The target is a PqqD family chaperone from Streptomyces, involved in lasso peptide biosynthesis. The site is a mostly helical surface where glutamates lie among nonpolar side chains, with the ends of the chain close by.

Target sequence: MSLVLSPGILTTGTGTDMILLDERRGRYWCLNTTATLTLRALLGGATPERAVLILIQRYPEISAQRAEHDVTALLESLCTARLVTQT

Starting nanobody (VHH) sequence: QVQLVESGGGLVQAEGSLRLSCLVSGDFLRIYGSGWYRQAPGKQREFVARISLLGTTTYADSVRGRFTISKDNSKKTLYLQMGSLQPEDTAVYYCRLDSSSGYWGQGTQVTVSS

The predicted pose of the binder on its target:
Amino acid sequence: MSLVLSPGILTTGTGTDMILLDERRGRYWCLNTTATLTLRALLGGATPERAVLILIQRYPEISAQRAEHDVTALLESLCTARLVTQT
Amino acid sequence: QVQLVESGGGLVQAEGSLRLSCLVSGDFLRIYGSGWYRQAPGKQREFVARISLLGTTTYADSVRGRFTISKDNSKKTLYLQMGSLQPEDTAVYYCRLDSSSGYWGQGTQVTVSS
């Protein structure tokens, strides 16, 4: 699975948070720390399974079930908002 | 568009075995946890088995020890191996992906005769 930013979407941010900017509409979305880690992993070529592993390694207090739910929900939200596209 | 296609159902005698398959379109088996549900005539649809993205399995008490869920991501297929079948296992079996709204197959009939 390959994931890329949709056309016209830019990222910015420092540290552990990220902002996605939709230039065409002048809108932005803020991603919290875990969403940012997840999206960076996926854009870097990680599978959803790998993204779950990265989350629970970095944040041991998160159960595997919660991490799976969060990775899946993030992907659905970003695709629905047309911020990312699978290639 | 997400497509789920079940196969492997049919008529089997009690104590027999069947293996159900669910072919999943695209990469969706790698994105979602997945599972099997069943609906007997006149009853509500009930949980049977689930497998997480990491491979952790969970079973309804009524099937634990008799059924085994598995998946093969390279074949894009979710499986349910059903053993020691009893007449009460008669139902339409559905595969499902754990999306926010749920994606469902059309179902496959399993009929267990005595």

All structures and binding effects described here are computed, and none has been measured experimentally. Residues are numbered sequentially along each chain, without an antibody numbering scheme. Each mutant is made from and compared with the current lead, initially the starting design.

## Mutant 1: Y32H

Binder Tyr32 in CDR1 rests against target Thr72 and Glu76 and hydrogen-bonds to Glu76. Histidine here is predicted to impair binding severely. The mutant has no reliably modelled complex, but the shorter ring may be unable to reach Glu76 as the tyrosine does.

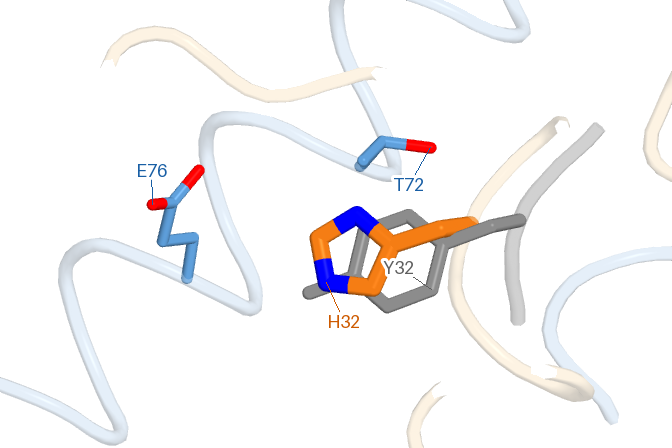
Y32H beside target Thr72 and Glu76, with the old side chain gray, the new one orange and target residues blue. Each close-up shows one of several predicted models, with close polar atoms joined by dashes; the description keeps to bonds found in a majority of the models.

## Mutant 2: R50W and S100L

Binder Arg50 in CDR2 forms a salt bridge with target Glu68, while Ser100 in CDR3 hydrogen-bonds to target Glu76. The double mutant is predicted to bind far worse. Its contacts are uncertain. Placing nonpolar groups beside two carboxylates is a plausible cause, though the two effects cannot be separated.

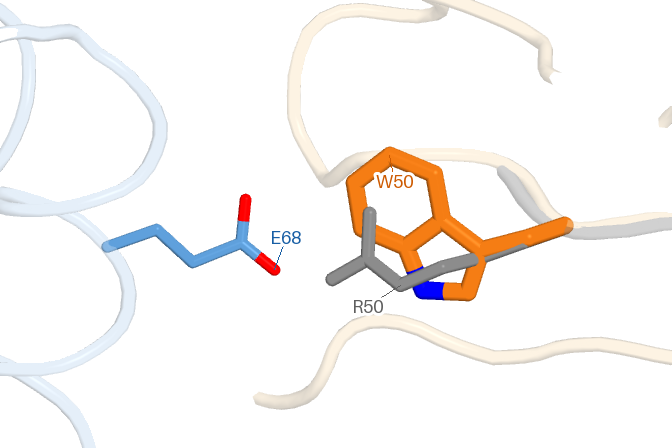
R50W near target Glu68, overlaid on the earlier design's pose.

## Mutant 3: D27R and S52D

Binder Asp27 in CDR1 grazes target Met1, and Ser52 in CDR2 makes slight contact with target Glu68. Together these mutations are expected to reduce affinity sharply, and no dependable pose emerges. An aspartate may repel Glu68, although the arginine could also contribute.

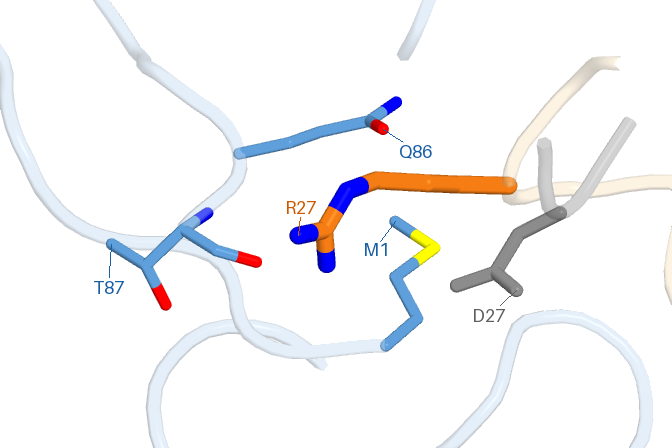
D27R with target Met1, Gln86 and Thr87, overlaid on the earlier design's pose.

## Mutant 4: S100R

Binder Ser100 hydrogen-bonds to target Glu76 through both backbone and side chain. Arginine is expected to hurt binding. It only brushes target Glu76 and Ser77 and forms no salt bridge, suggesting that a complementary charge cannot replace a short, well-positioned hydrogen-bond donor here.

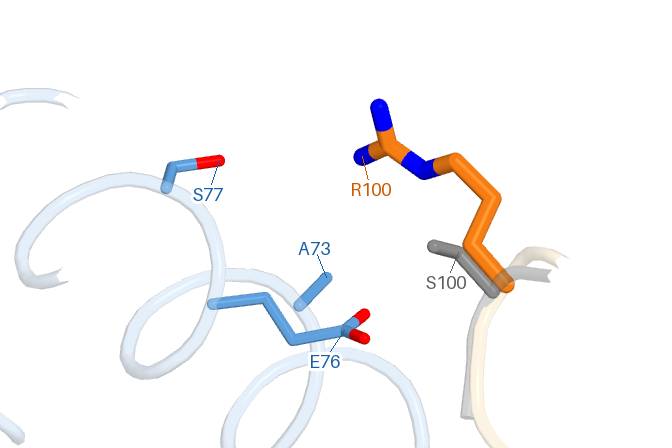
S100R beside target Ala73, Glu76 and Ser77.

## Mutant 5: Y32W and L53R

Binder Tyr32 contacts target Thr72 and Glu76, while binder Leu53 in CDR2 lies against target Glu68 and bonds to it through the backbone. Predicted binding is far worse with this pair, and the binder cannot be placed with confidence. Tryptophan lacks the tyrosine hydroxyl and arginine may fit poorly in the leucine's space, so either could be responsible.

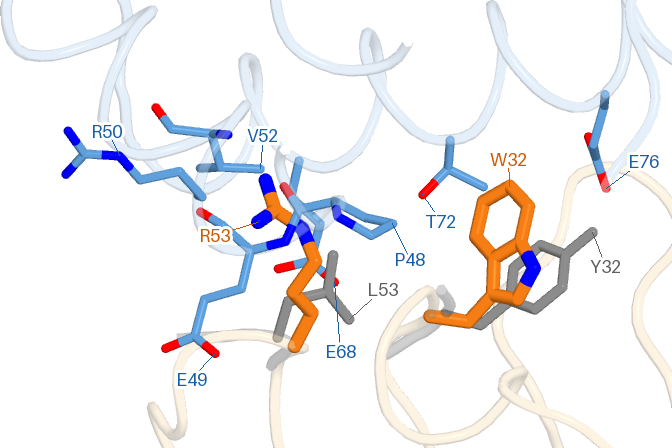
Y32W and L53R with target residues including Glu49, Glu68, Thr72 and Glu76, overlaid on the earlier design's pose.

## Mutant 6: R30K and Y32S

In CDR1, binder Arg30 lightly contacts target Pro48 and Glu49, and Tyr32 engages target Thr72 and Glu76. The combination is expected to hurt binding greatly. No reliable interface is available. Losing the tyrosine ring would be consistent with the Y32H result, but the lysine's effect is not isolated.

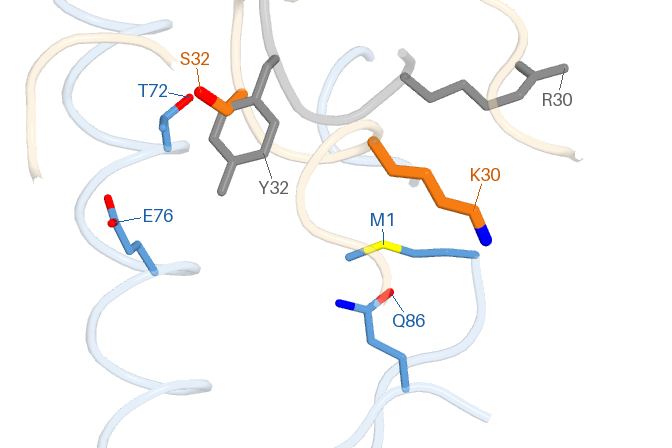
R30K and Y32S with target Met1, Thr72, Glu76 and Gln86.

## Mutant 7: D27K

This mutation reverses the charge of binder Asp27, which just reaches target Met1. The mutant is predicted to bind worse. Lys27 only grazes target Gln86. Binder Phe28 gains contact with target Cys79, and binder Arg30 meets target Pro48 and forms a salt bridge with Glu49, while binder Gly33 loses its backbone hydrogen bond to target Glu68. These mixed changes do not clearly explain the result.

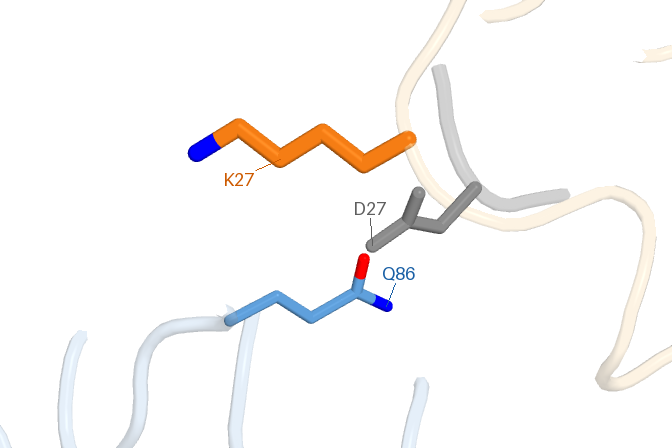
D27K near target Gln86, with the old binder overlaid on the new pose.

## Mutant 8: D27M and R30E

Binder Asp27 has marginal contact with target Met1, as does Arg30 with target Pro48 and Glu49. Replacing both is predicted to improve binding, and this mutant becomes the current lead.

Met27 packs against target Cys79. Glu30 lies against target Met1 and Pro48 and hydrogen-bonds to the Met1 backbone. Binder Phe28 gains contact with target Met1 and Gln86, and binder Leu53 with target Glu49. Target Glu68 loses its bonds to binder Gly33 and Arg50, but also its closeness to the like-charged binder Asp98. Fuller CDR1 packing probably contributes, although neither mutation can be credited alone.

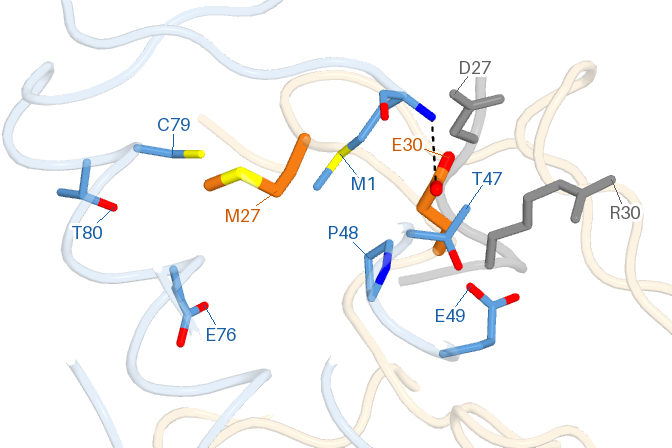
D27M and R30E among target residues including Met1, Pro48, Glu49 and Cys79.

## Mutant 9: E30F and L54F

Binder Glu30 bonds to the target Met1 backbone and touches Pro48, while Leu54 in CDR2 sits against target Glu49, Val52, Leu53 and Glu68. Two phenylalanines are expected to reduce affinity greatly. The pose is uncertain, leaving a lost hydrogen bond at position 30 and crowding at position 54 as possible causes.

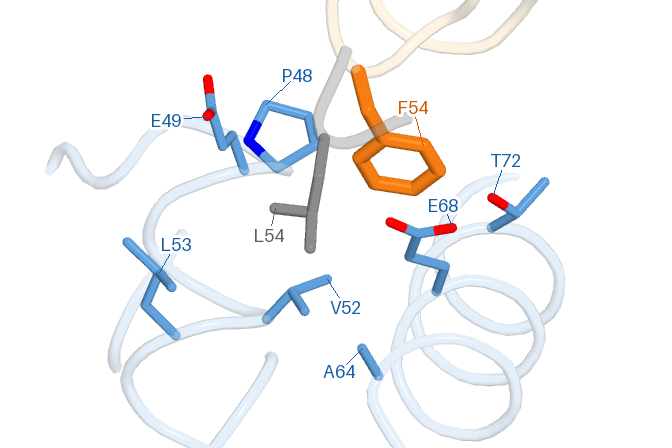
L54F among target residues including Glu49, Val52, Leu53 and Glu68.

## Mutant 10: I31S and S52I

Binder Ile31 in CDR1 nestles against target Met1, Leu75 and Glu76, with a backbone hydrogen bond to Thr72. Binder Ser52 skims target Glu68. This mutant is predicted to bind much worse and has no trustworthy pose. Serine may leave a nonpolar surface uncovered, and isoleucine offers the carboxylate no polar partner.

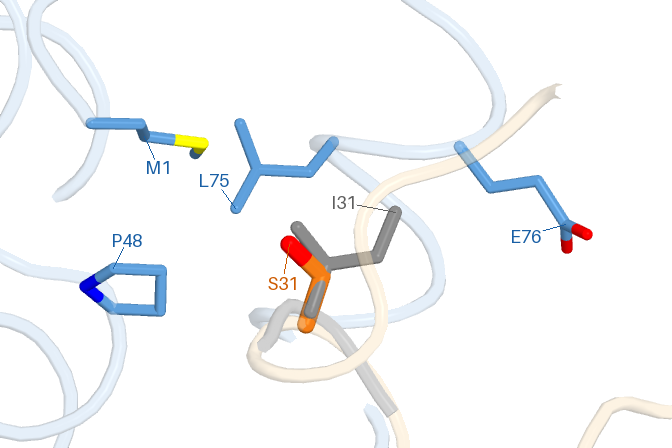
I31S with target Met1, Pro48, Leu75 and Glu76, overlaid on the earlier design's pose.

## Mutant 11: I31L

Binder Ile31, in contact with target Met1, Leu75 and Glu76, is exchanged for its isomer. The change is predicted to impair binding severely, and new contacts cannot be assigned. Because size and hydrophobicity scarcely change, the position of the side-chain branch probably matters.

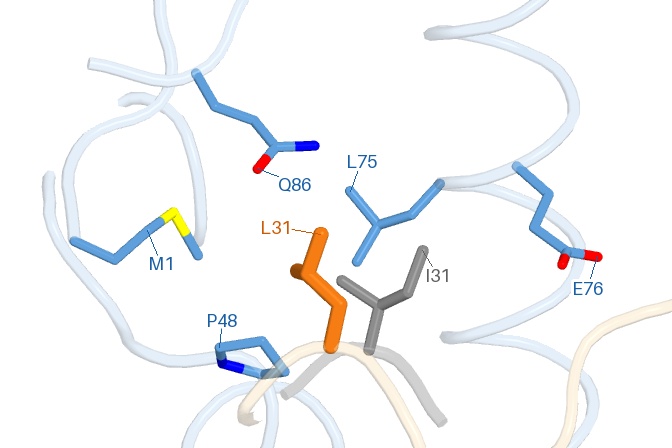
I31L beside target Met1, Pro48, Leu75, Glu76 and Gln86.

## Mutant 12: R50K

In the current lead, binder Arg50 has only glancing contact with target Glu68. Lysine is expected to leave affinity about the same and is not carried forward. It makes no consistent target contact, which suggests that little depends on this conservative exchange now that the original salt bridge is gone.

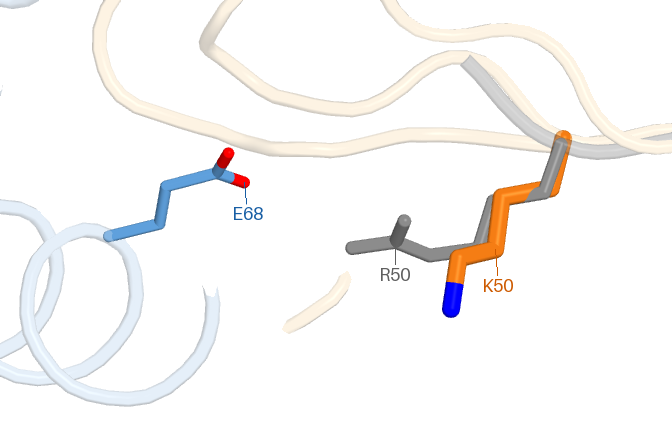
R50K near target Glu68.

## Mutant 13: L54Y and D98S

Binder Leu54 contacts target Glu49, Val52, Leu53 and Glu68, and Asp98 in CDR3 brushes target Thr72. The pair is expected to hurt binding badly, with no convincing complex modelled. An aromatic ring may be too bulky at position 54, although both aromatic replacements come with a second mutation.

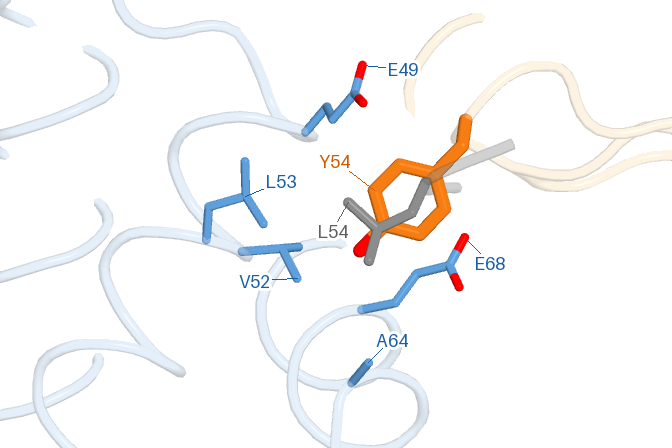
L54Y beside target Glu49, Val52, Leu53, Ala64 and Glu68.

## Mutant 14: S52R

Binder Ser52 scarcely reaches target Glu68. Arginine is expected to enhance affinity, and S52R joins D27M and R30E in the current lead. Arg52 lies along Glu68 and forms a salt bridge with it. Its length and positive charge apparently outweigh two losses at binder Leu53: contact with target Glu49 and the backbone hydrogen bond to Glu68.

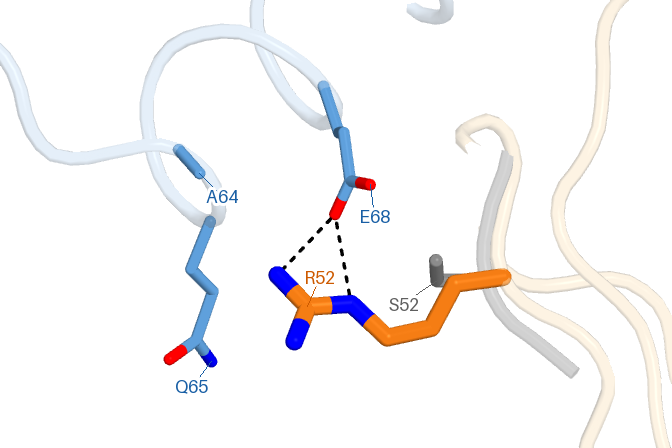
S52R beside target Ala64, Gln65 and Glu68.

## Mutant 15: L53F

Binder Leu53 now fits against target Pro48, Glu68 and Val71. With phenylalanine, the nanobody is predicted to bind far worse. Its placement is unresolved, but the larger, rigid ring may not suit the space that leucine fills.

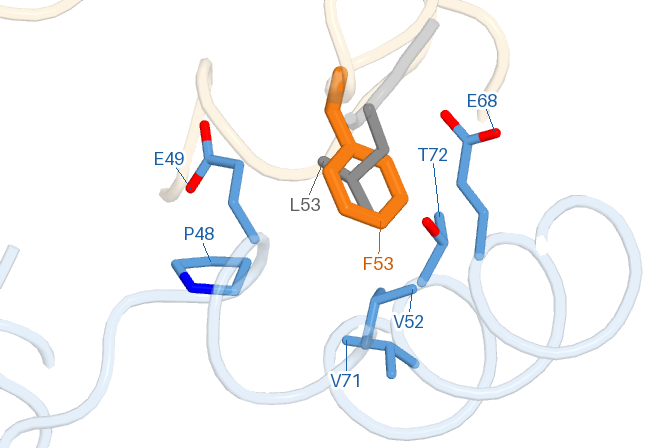
L53F among target residues including Pro48, Glu68 and Val71.

## Mutant 16: L54N

Binder Leu54 covers target Glu49, Val52, Leu53 and Glu68, and its backbone hydrogen-bonds to Glu68. Asparagine is expected to reduce affinity steeply, and no reliable pose results. A polar amide is probably a poor match for the target's nonpolar Val52 and Leu53.

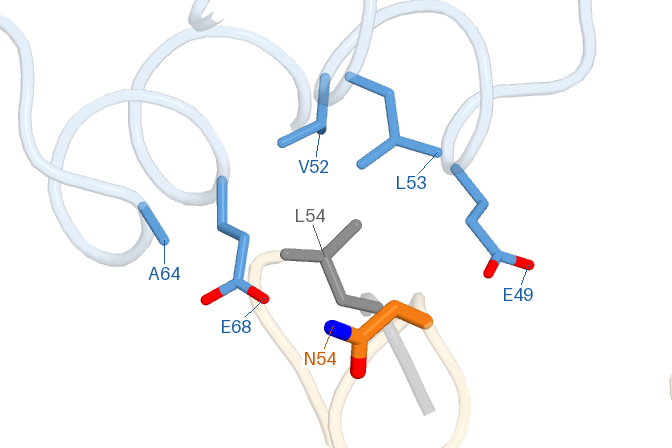
L54N with target Glu49, Val52, Leu53, Ala64 and Glu68, overlaid on the earlier design's pose.

## Mutant 17: Y32F

This mutation removes the hydroxyl from binder Tyr32, which touches target Thr72 and hydrogen-bonds to Glu76. It is predicted to impair binding strongly. Phe32 still packs against both residues, but the hydrogen bond is gone. Binder Phe28 also loses contact with target Met1, Cys79 and Gln86, while binder Met27 picks up target Met1 and Gln86, and binder Leu53 regains target Glu49. The hydroxyl, absent from every replacement tried here, likely helps anchor CDR1.

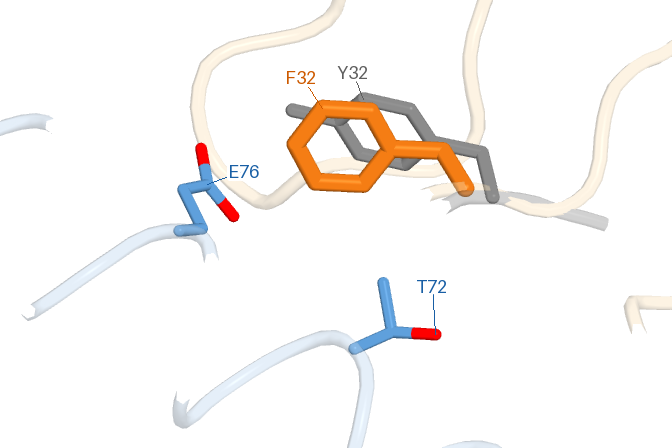
Y32F beside target Thr72 and Glu76.

## Mutant 18: M27N and L53Q

Binder Met27 rests on target Cys79, and binder Leu53 on target Pro48, Glu68 and Val71. These mutations are expected to hurt binding greatly, so the current lead is retained. The new contacts are uncertain. Both changes put amides against largely nonpolar surfaces, and either may account for the loss.

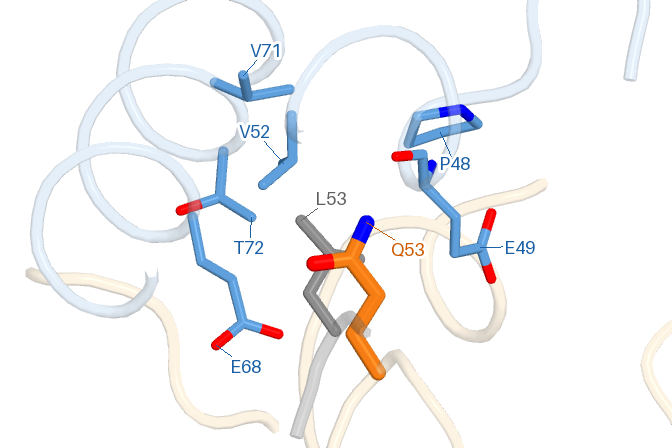
L53Q among target residues including Pro48, Glu68 and Val71.

## Final design and target preferences

The best design overall is mutant 14, carrying D27M, R30E and S52R. It is predicted to bind far better than the starting nanobody, with moderate confidence in the modelled interface.

Final sequence: QVQLVESGGGLVQAEGSLRLSCLVSGMFLEIYGSGWYRQAPGKQREFVARIRLLGTTTYADSVRGRFTISKDNSKKTLYLQMGSLQPEDTAVYYCRLDSSSGYWGQGTQVTVSS

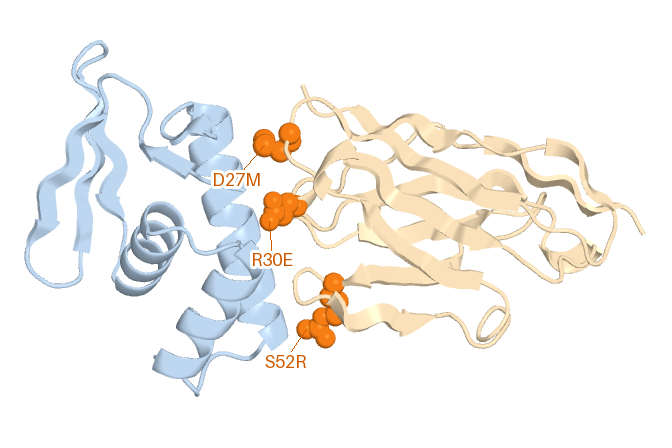
The final complex, with the target pale blue, the binder pale orange and the side chains from D27M, R30E and S52R as orange spheres.

The predictions favor an interface carried mainly by CDR1 and CDR2. In CDR1, they favor tyrosine at position 32 to hydrogen-bond with target Glu76, and isoleucine at 31 to fit against target Met1 and Leu75. Binder Met27 and Glu30, supported only as a pair, join Phe28 in covering target Met1, Pro48, Cys79 and Gln86. In CDR2, they favor a long, positive side chain at 52 to pair with target Glu68, and leucines at 53 and 54 for the nonpolar surface beside it. CDR3 adds a modelled hydrogen bond from Tyr103 to target Glu76, untested by mutation.

The predictions argue against removing the hydroxyl at binder position 32, altering the branching at 31, or placing aromatic or polar side chains at 53 and 54. They also discourage adding positive charge simply because the site is acidic: it is expected to help at 52, where a salt bridge forms, and to hurt at 27 and 100, where the new side chain finds no such partner.